The target was the haem-binding uptake Tiki superfamily ChaN domain-containing protein from Enterobacterales.

Target sequence: MKLWVFVAALMLAACSHSPVNSPARPIDAAALPGKITDLHTGQSLTPAQLLERLAAAPRLIVGEKHDNPDHHRVELWLIQRLPQQRPQGSLLLEMINPDQQARVDALQQQWQNGKTTSHDDLPAQLGWKAGWPWSQYGALVTAALAAPYPLMSANLDRSEIMAFYQHPQLPPGVVSTSAAVRQALATTIEQAHGGKLDAPQLQAMVAIQQQRDRRMAQRLLAAPTPSLLIVGAYHASKVVGVPLHIEDMQPAVKPAVLMLVEPGAEVSKAHADYQWVLPAAH

Starting minibinder sequence: DDRDDLLFDLLDDLFDFLHKNASSDSDDGLRRLREFKSDQLRKIKRHGFSFDDFRFVYKLFFLDGIDSSHYKSKRFFRLYDFFRKRL

Here is the predicted structure of the unmutated complex.
């Protein structure tokens, strides 16, 4: 009877072992819903045809709707599959701020050296910001941490945002900072807030949006290629976002843009090179 | 350690609340909203934060609002209006 008690205790301890550092299962392209279009030709593409096109681009920007889990699944699929097409140079995320970079680098180094870290505490180890739900981004970030190429911040720190809010300042530029672009951003920001912003708030938010886009452009231009930047849709847009800031900084550089959208939010060739229409989150 | 860390904790509490309650407009959801408002106001007063400090945290929450449409429920707008009136 005493031997059975010890055996049962050992079996319970073994059964309580949580798998840590388990890689995400490969996403089957056939399980990805929606319609892919080459916006310049109007051609419908399969996921495999899209992947071939994207793998040829030295710099790729993917724009998402932040609350859509199908957008995050497509991004995870790209993170898994692009390195199989050619050596990936880097991945950049809007969801990571510069003050997190040292923690990211340390975790990537540990995982490359075969050291195990617990997934239960991974958000705390990263200093992960609550504005990005870990339930939606955790699989994508975990795959990125396991990668042999750098995972890089692309955003501003909260302290930098606070400073620009208190002292609004536009980045330098002609195309990216034009009155037409600033007015388009102001209209969009005002509509997203139900028209409940005063003029100083709206001015500050336009300035902050442009400073974020400029930072993302700077980071993408400096990153080892082939590079992938994942951001919100307005940051990815060729009419208001990062591509315009690249045009002011290095006009010969033309990033490829894939826009992930919901039905009713389709874009044109003015906004992106490729569009993937996926089911609405709600 | 400092005042900015506490203000960012308030911002993170707001995000956590809204993520956990994003699709709940039930009577239980409204009760949780009232409790959250009261708890946040007590934290603000206990730490000696001004309404300018809170307005700043509030504005930081809305900086990503372009793409955060699912957080704009009745509960979100009641919270928005409650704190806006306090500013």
């Amino acid at each position: 009877m005493k031997l059975w008690v010890f055996v049962a205790a050992l079996m319970l301890a073994a059964c309580s072992h949580s798998p840590v550092n388990s890689p995400a299962r490969p996403i089957d392209a056939a399980a990805l819903p929606g319609k892919i279009t080459d916006l310049h030709t109007g051609q419908s593409l399969t996921p495999a045809q899209l992947l071939e096109r994207l793998a040829a681009a030295p710099r790729l920007i993917v724009g998402e709707k932040h609350d859509n889990p199908d957008h995050h699944r497509v991004e995870l699929w790209l993170i898994q599959r692009l390195p199989q097409q050619r050596p990936q140079g880097s991945l950049l995320l809007e969801m990571i701020n510069p003050d997190q970079q040292a923690r990211v680098d340390a975790l990537q180094q540990q995982w490359q050296n075969g050291k195990t870290t617990s997934h239960d505490d991974l958000p705390a180890q990263l200093g992960w910001k609550a504005g990005w739900p870990w339930s939606q981004y955790g699989a994508l970030v975990t795959a990125a941490l396991a990668a042999p190429y750098p995972l890089m911040s692309a955003n501003l720190d909260r302290s930098e945002i606070m400073a620009f809010y208190q002292h609004p300042q536009l980045p330098p530029g002609v195309v990216s900072t034009s009155a037409a672009v600033r007015q388009a951003l102001a209209t969009t920001i005002e509509q997203a807030h139900g028209g409940k912003l005063d003029a100083p708030q709206l001015q500050a938010m336009v300035a902050i949006q442009q400073q974020r886009d400029r930072r993302m452009a700077q980071r993408l231009l400096a990153a080892p290629t082939p590079s992938l930047l994942i951001v919100g849709a307005y940051h990815a847009s060729k009419v208001v976002g990062v591509p315009l800031h690249i045009e002011d900084m290095q006009p010969a550089v033309k990033p490829a843009v894939l826009m992930l959208v919901e039905p009713g939010a389709e874009v044109s060739k003015a906004h992106a090179d490729y569009q993937w229409v996926l089911p609405a989150a709600h | 350690d400092d005042r900015d860390d506490l203000l960012f904790d308030l911002l993170d509490d707001l995000f956590d609340f809204l993520h956990k309650n994003a699709s709940s407009d039930s009577d239980d959801g409204l009760r949780r909203l009232r409790e959250f408002k009261s708890d946040q106001l007590r934290k603000i007063k206990r730490h000696g934060f001004s309404f300018d400090d809170f307005r700043f945290v509030y504005k930081l929450f809305f900086l990503d609002g372009i793409d955060s449409s699912h957080y704009k429920s009745k509960r979100f707008f009641r919270l928005y209006d409650f704190f806006r009136k306090r500013l």

All structures and changes in binding described here were computed, and none was checked by experiment.

## Step 1: Phe8Leu

The starting design served as the first template. Phe8Leu replaced an aromatic ring in binder helix 1 that lay against target Arg158 and Met162. When this swap was made, predicted binding went down, and the template was retained. The variant could not be placed reliably on the target. Leucine is hydrophobic but lacks a flat face, which may have mattered beside arginine and methionine.

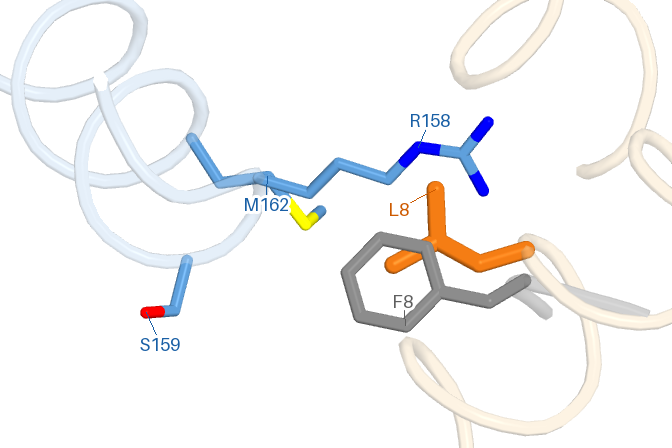
Phe8Leu, with the old side chain in gray, the new one in orange, and target Arg158, Ser159 and Met162 in blue. Here and below, any dashes link polar atoms that lie close in one sampled model; a bond that most other predictions lack is treated as absent in the text.

## Step 2: Leu63Asp

Leu63Asp put a carboxylate in binder helix 3, where leucine had touched target Met205 and Ile208. For predicted binding, the swap was harmful, and it was dropped. No dependable bound arrangement emerged. A likely reason was the cost of stripping water from a charged group to seat it against two nonpolar side chains.

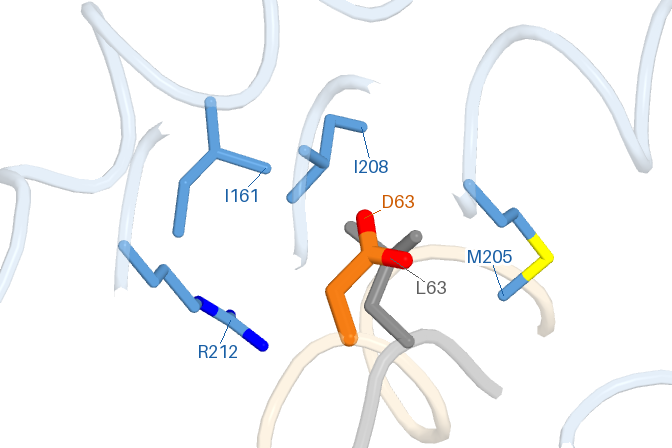
Leu63Asp beside target Ile161, Met205, Ile208 and Arg212.

## Step 3: Asp12Asn+Phe56Lys

Asp12Asn+Phe56Lys altered two binder helices. Asp12 in helix 1 had contacted target Ala130 and formed a salt bridge with Arg158, while Phe56 in helix 3 had rested on target Met162 and Tyr165. The pair weakened computed binding and was not kept. The variant's position on the target was uncertain. Charging a hydrophobic contact at position 56 was a plausible cause, but the two swaps were not separated.

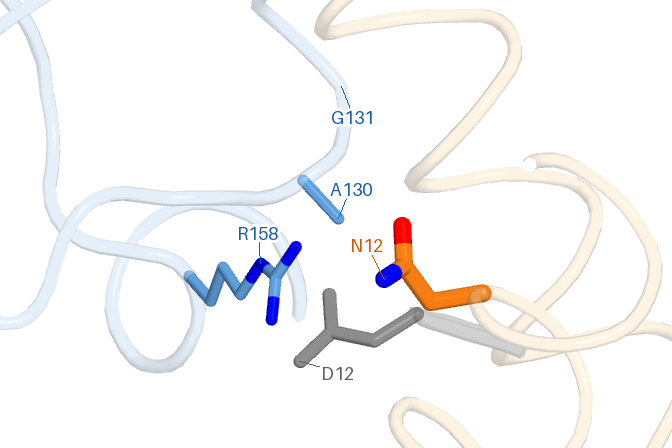
Asp12Asn near target Ala130, Gly131 and Arg158, with the variant laid onto the template's pose.

## Step 4: Phe8Ile

Phe8Ile placed a β-branched side chain where the binder's ring met target Arg158 and Met162. The variant was predicted to behave as a compromised binder relative to the template, which stayed in place. Its contacts could not be assigned with confidence. Together with the leucine result, this suggested that hydrophobicity alone did not replace the ring.

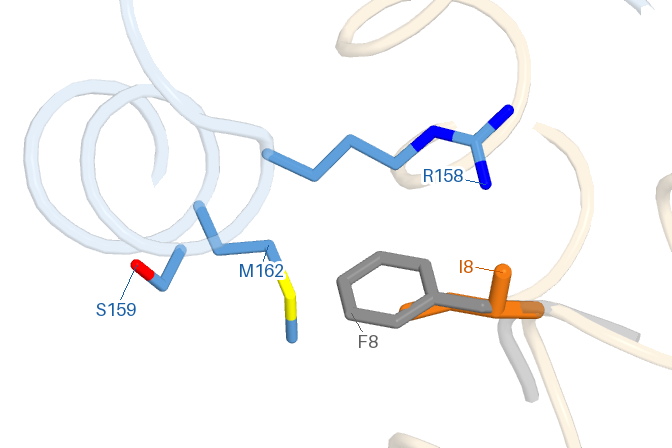
Phe8Ile overlaid on the template's pose, with target Arg158, Ser159 and Met162.

## Step 5: Phe8Ser

Phe8Ser exchanged the same ring, next to target Arg158 and Met162, for a small polar group. With this swap, modelled binding fell, and the template was unchanged. Again there was no trustworthy model of the complex. All three replacements removed a broad aromatic surface, the simplest explanation for their shared outcome.

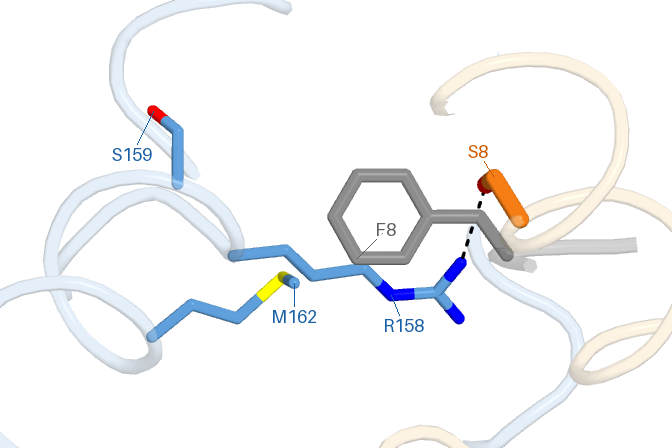
Phe8Ser beside target Arg158, Ser159 and Met162.

## Step 6: Asp12Ser+Ile66Leu

Asp12Ser+Ile66Leu removed the binder carboxylate that met target Ala130 and Arg158, and reshaped a helix 3 residue that touched target Tyr234. For predicted binding, the pair was highly beneficial, and the variant became the template.

The binder shifted on the target. Ser12 kept the Ala130 contact and hydrogen-bonded to the backbone of target Gly131, while Leu66 reached target Ile189 as well as Tyr234. Binder Asp5 took over the salt bridge to Arg158, and binder Phe56 and Asp64 gained contacts with target Ile161 and Trp132, respectively. Helix 1 lost contacts from Phe8 to target Met162, Phe15 to Gly131, and His19 to Pro133. A compact hydrogen-bonding residue and a differently branched hydrophobe may have allowed better seating, although neither swap could be credited alone.

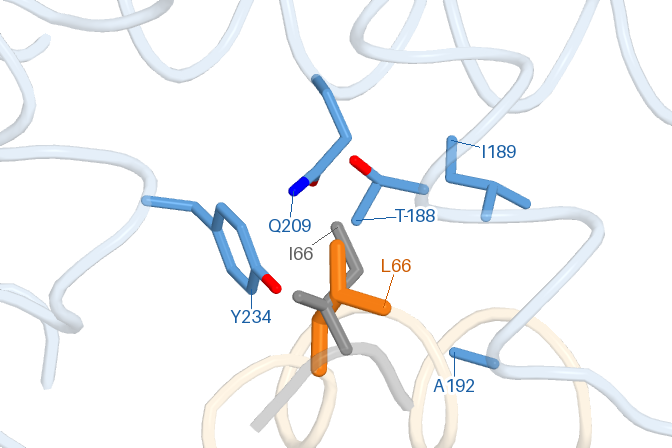
Ile66Leu among target Thr188, Ile189, Ala192, Gln209 and Tyr234.

## Step 7: Leu63Lys

Leu63Lys introduced a positive charge at a helix 3 position now surrounded by target Ile189, Met205, Ile208 and Gln209. The swap greatly weakened predicted binding and was discarded. No reliable binding mode was found. Since both charges had been unfavorable here, this largely nonpolar site probably called for an uncharged, hydrophobic side chain.

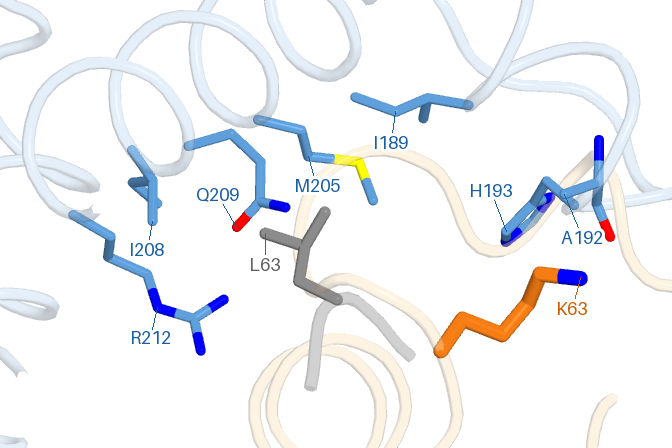
Leu63Lys laid onto the template's pose, near target Ile189, Met205, Ile208, Gln209 and Arg212.

## Step 8: Asp5Ser

Asp5Ser neutralized the helix 1 residue that formed a salt bridge with target Arg158. In the predictions, the variant behaved as a severely compromised binder, and it was set aside. Its placement was unresolved. With binder Asp12 already gone, the swap probably left Arg158 without an acidic partner, a role that a hydroxyl could not fill.

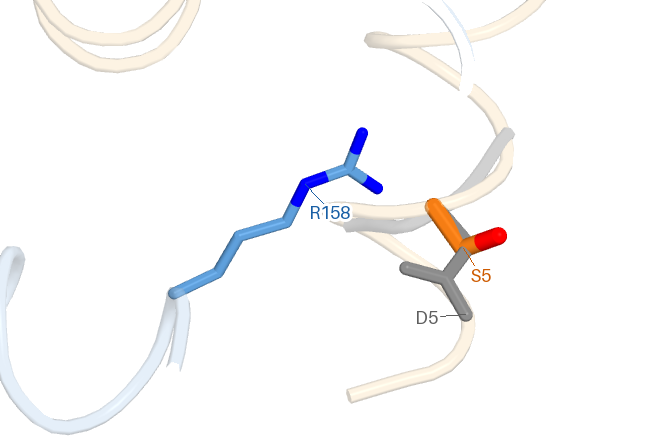
Asp5Ser and target Arg158, with the variant overlaid on the template's pose.

## Step 9: Asp67His

Asp67His changed a binder loop residue that touched target His66, Gly232, Ala233 and Tyr234. The aspartate had hydrogen-bonded to the backbone of Ala233 and Tyr234, and its own backbone had paired with that of His66. Once the swap was made, computed binding dropped sharply, so the template stood.

His67 kept only the Tyr234 contact. Binder Ser68 gained a contact with the target's own Asp67, and binder Phe77 lost one with target Gly194. A small carboxylate readily accepts hydrogen bonds from neighboring backbone amides, an arrangement the bulkier imidazole apparently could not reproduce.

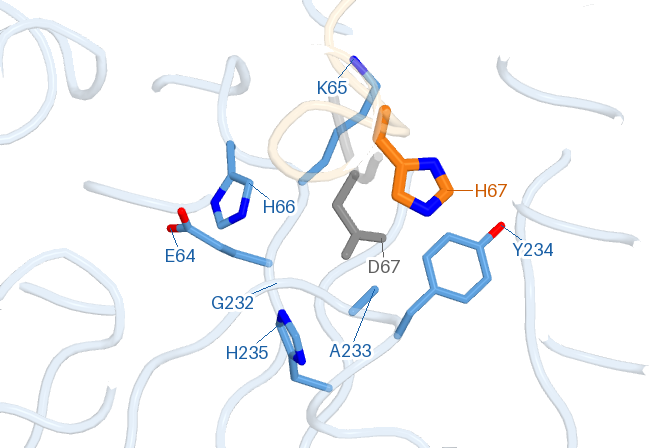
Asp67His beside target His66, Gly232, Ala233 and Tyr234.

## Step 10: Phe62Trp+Leu63Met

Phe62Trp+Leu63Met changed neighbors in helix 3. Phe62 had contacted target Ala192, His193 and Met205, and Leu63 had sat among target Ile189, Met205, Ile208 and Gln209. For modelled binding, the pair was very harmful and was rejected. The complex could not be modelled convincingly. The larger ring or the longer methionine may have crowded this patch, but their effects were not isolated.

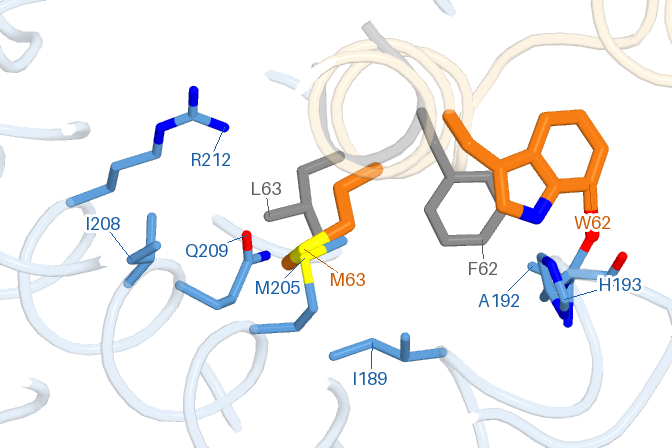
Phe62Trp+Leu63Met with target Ile189, Ala192, His193, Met205 and Ile208.

## Step 11: Lys59Gln

Lys59Gln substituted a neutral amide for a helix 3 lysine that leaned on target Met205. The swap strengthened predicted binding and was carried into the template. Gln59 kept the Met205 contact, touched target Tyr165 and hydrogen-bonded to target Gln201. An amide can both donate and accept hydrogen bonds without burying a charge, which likely suited this partly polar surface.

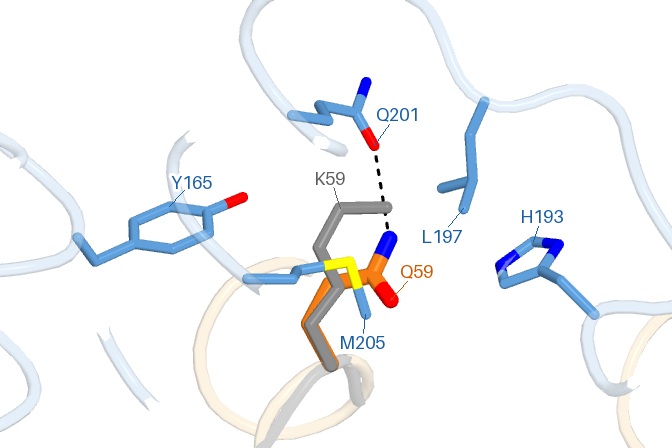
Lys59Gln among target Tyr165, His193, Leu197, Gln201 and Met205.

## Step 12: Asp9Val+Phe61Glu

Asp9Val+Phe61Glu replaced a helix 1 residue that grazed target Ala130 and a helix 3 ring that covered target Ala130 and Gly131. The variant was predicted to be a poorer binder than the template and was not adopted.

Val9 made no consistent contact, and Glu61 only brushed Gly131. Binder Tyr58 and His70 gained hydrogen bonds to target His193 and Asp67, respectively, while binder Ser68 lost its bond to that aspartate. Loss of aromatic cover at position 61 was a possible cause, though Val9 may also have contributed.

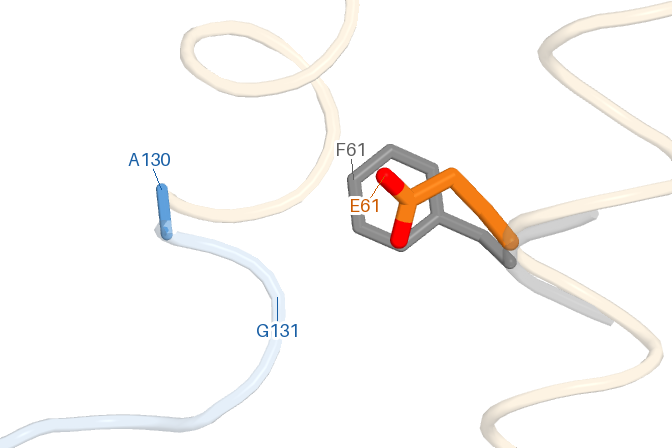
Phe61Glu next to target Ala130 and Gly131.

## Step 13: Tyr58Arg+His70Leu

Tyr58Arg+His70Leu altered two peripheral binder residues. Tyr58 in helix 3 had only just reached target His193, and His70 in the loop had skimmed target Asp67. With both swaps made, predicted binding went down, and the template was kept.

Arg58 hydrogen-bonded to His193, while Leu70 remained marginal. Binder Asp4 picked up target Met162, but binder Phe56 lost target Ile161. These mixed changes did not clearly explain the result.

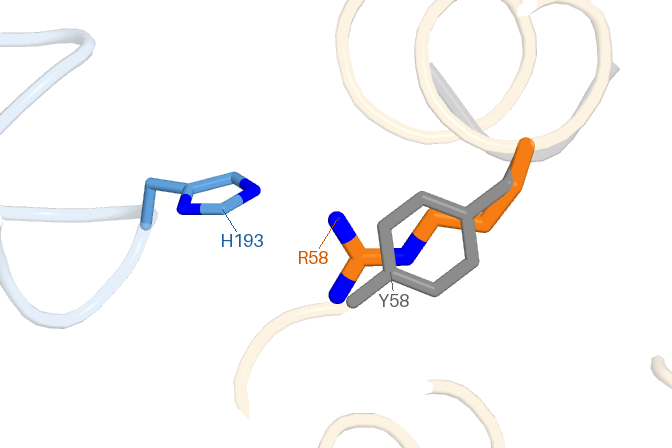
Tyr58Arg beside target His193.

## Step 14: His19Phe

His19Phe changed a helix 1 residue that had no persistent target contact in the template. For computed binding, the swap was strongly harmful, and it was dropped. Phe19 likewise made no stable contact, and the only change was that binder Phe61 parted from target Ala130. The contacts did not account for so large an effect.

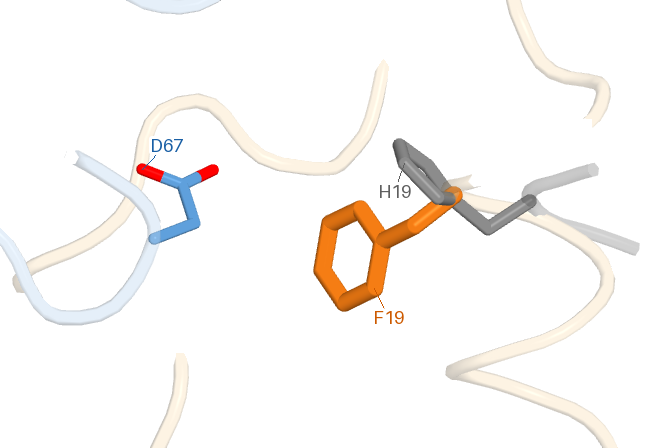
His19Phe shown with target Asp67.

## Step 15: Phe61Trp+Leu66Ser

Phe61Trp+Leu66Ser enlarged the helix 3 ring over target Ala130 and Gly131 and shortened the leucine against target Ile189 and Tyr234. The pair markedly weakened predicted binding and was not carried forward.

The binder moved, leaving Trp61 on Gly131 alone and Ser66 scarcely reaching Tyr234. New contacts appeared, including a salt bridge from binder Asp9 to target Arg158, but binder Asp67 lost its backbone bond to target His66 and its contact with Gly232. Removing the leucine may have loosened the adjacent loop, although a contribution from tryptophan could not be excluded.

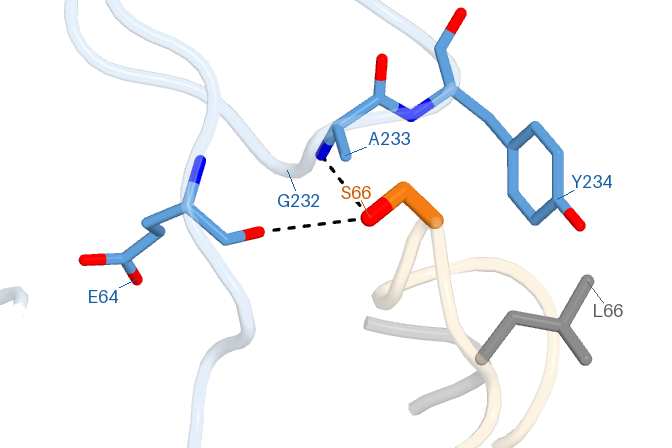
Leu66Ser near target Glu64, Gly232, Ala233 and Tyr234, with the old binder laid onto the new pose.

## Step 16: Phe56Tyr

Phe56Tyr added a hydroxyl to the helix 3 ring lying against target Ile161, Met162 and Tyr165. The variant was modelled as a compromised binder, so the template remained.

Tyr56 preserved those contacts and hydrogen-bonded to the backbone of target Arg158. Binder Tyr58 also bonded to target His193, and binder Gln59 settled against target Gln201. These gains did not explain the decline, which might have reflected the cost of partly burying a hydroxyl.

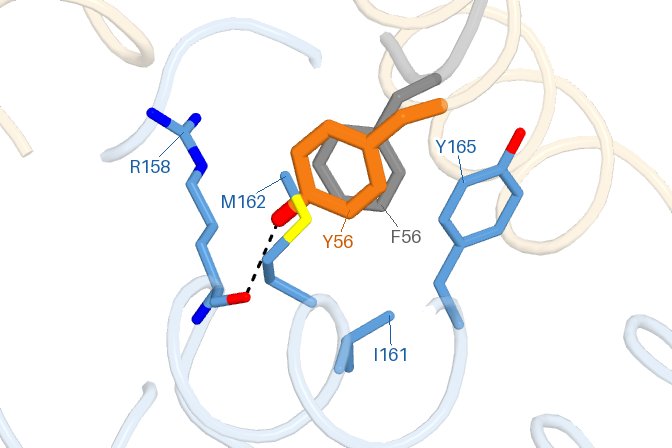
Phe56Tyr among target Arg158, Ile161, Met162 and Tyr165.

## Step 17: Phe62Leu

Phe62Leu trimmed the helix 3 residue that contacted target Ala192, His193 and Met205. When this swap was made, predicted binding went up, and the variant became the template.

Leu62 touched only His193, and binder Lys72 lost target Ala192. However, binder Gln59 gained contacts with target His193 and Leu197, plus a hydrogen bond from its backbone to His193. The smaller residue may have let the helix settle closer, consistent with the poor result of the pair containing Trp62.

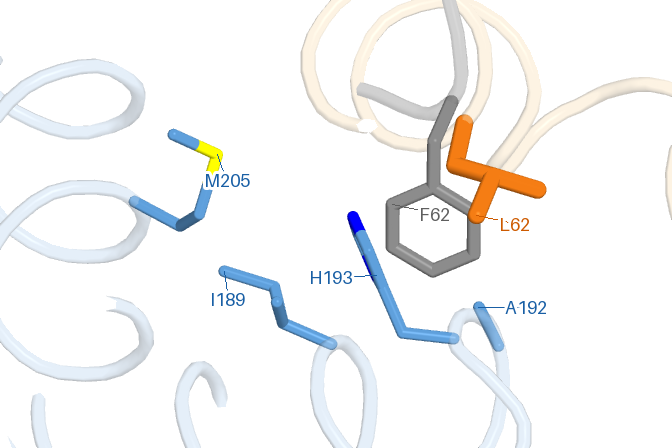
Phe62Leu beside target Ile189, Ala192, His193 and Met205.

## The final design and the target's preferences

The best design carried Asp12Ser+Lys59Gln+Phe62Leu+Ile66Leu. It was predicted to bind far better than the starting design, and its interface was modelled with confidence.

Final sequence: DDRDDLLFDLLSDLFDFLHKNASSDSDDGLRRLREFKSDQLRKIKRHGFSFDDFRFVYQLFLLDGLDSSHYKSKRFFRLYDFFRKRL

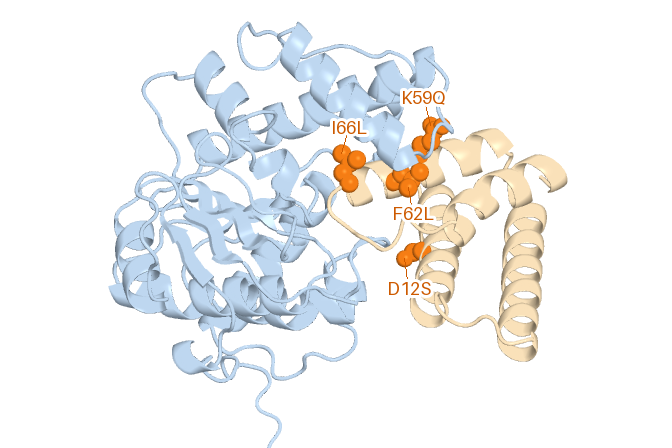
The final complex, with the target in pale blue, the binder in pale orange, and side chains that differ from the start as orange spheres.

The predictions favored a hydrophobic face on binder helix 3. Phe56 lay against target Ile161, Met162 and Tyr165, Leu63 among target Ile189, Met205, Ile208 and Gln209, and Leu66 against target Thr188, Ile189 and Tyr234. Near target His193, they preferred leucine to phenylalanine at binder position 62 and glutamine to lysine at 59.

Around this face, they favored an acid at binder position 5 and an aromatic ring at 8, both meeting target Arg158, and aspartate at 67 for the backbone of target Ala233 and Tyr234. Support for binder Ser12, Phe61 and Leu66 came only from paired swaps. Salt bridges from binder Asp64 and Asp81 to target Arg212 and Lys196, respectively, were present but untested.

The predictions disfavored charge at binder position 63, a hydroxyl on the ring at 56, phenylalanine at 19, and pairs that put tryptophan at 61 or 62. Extra hydrogen bonds alone did not ensure better predicted binding.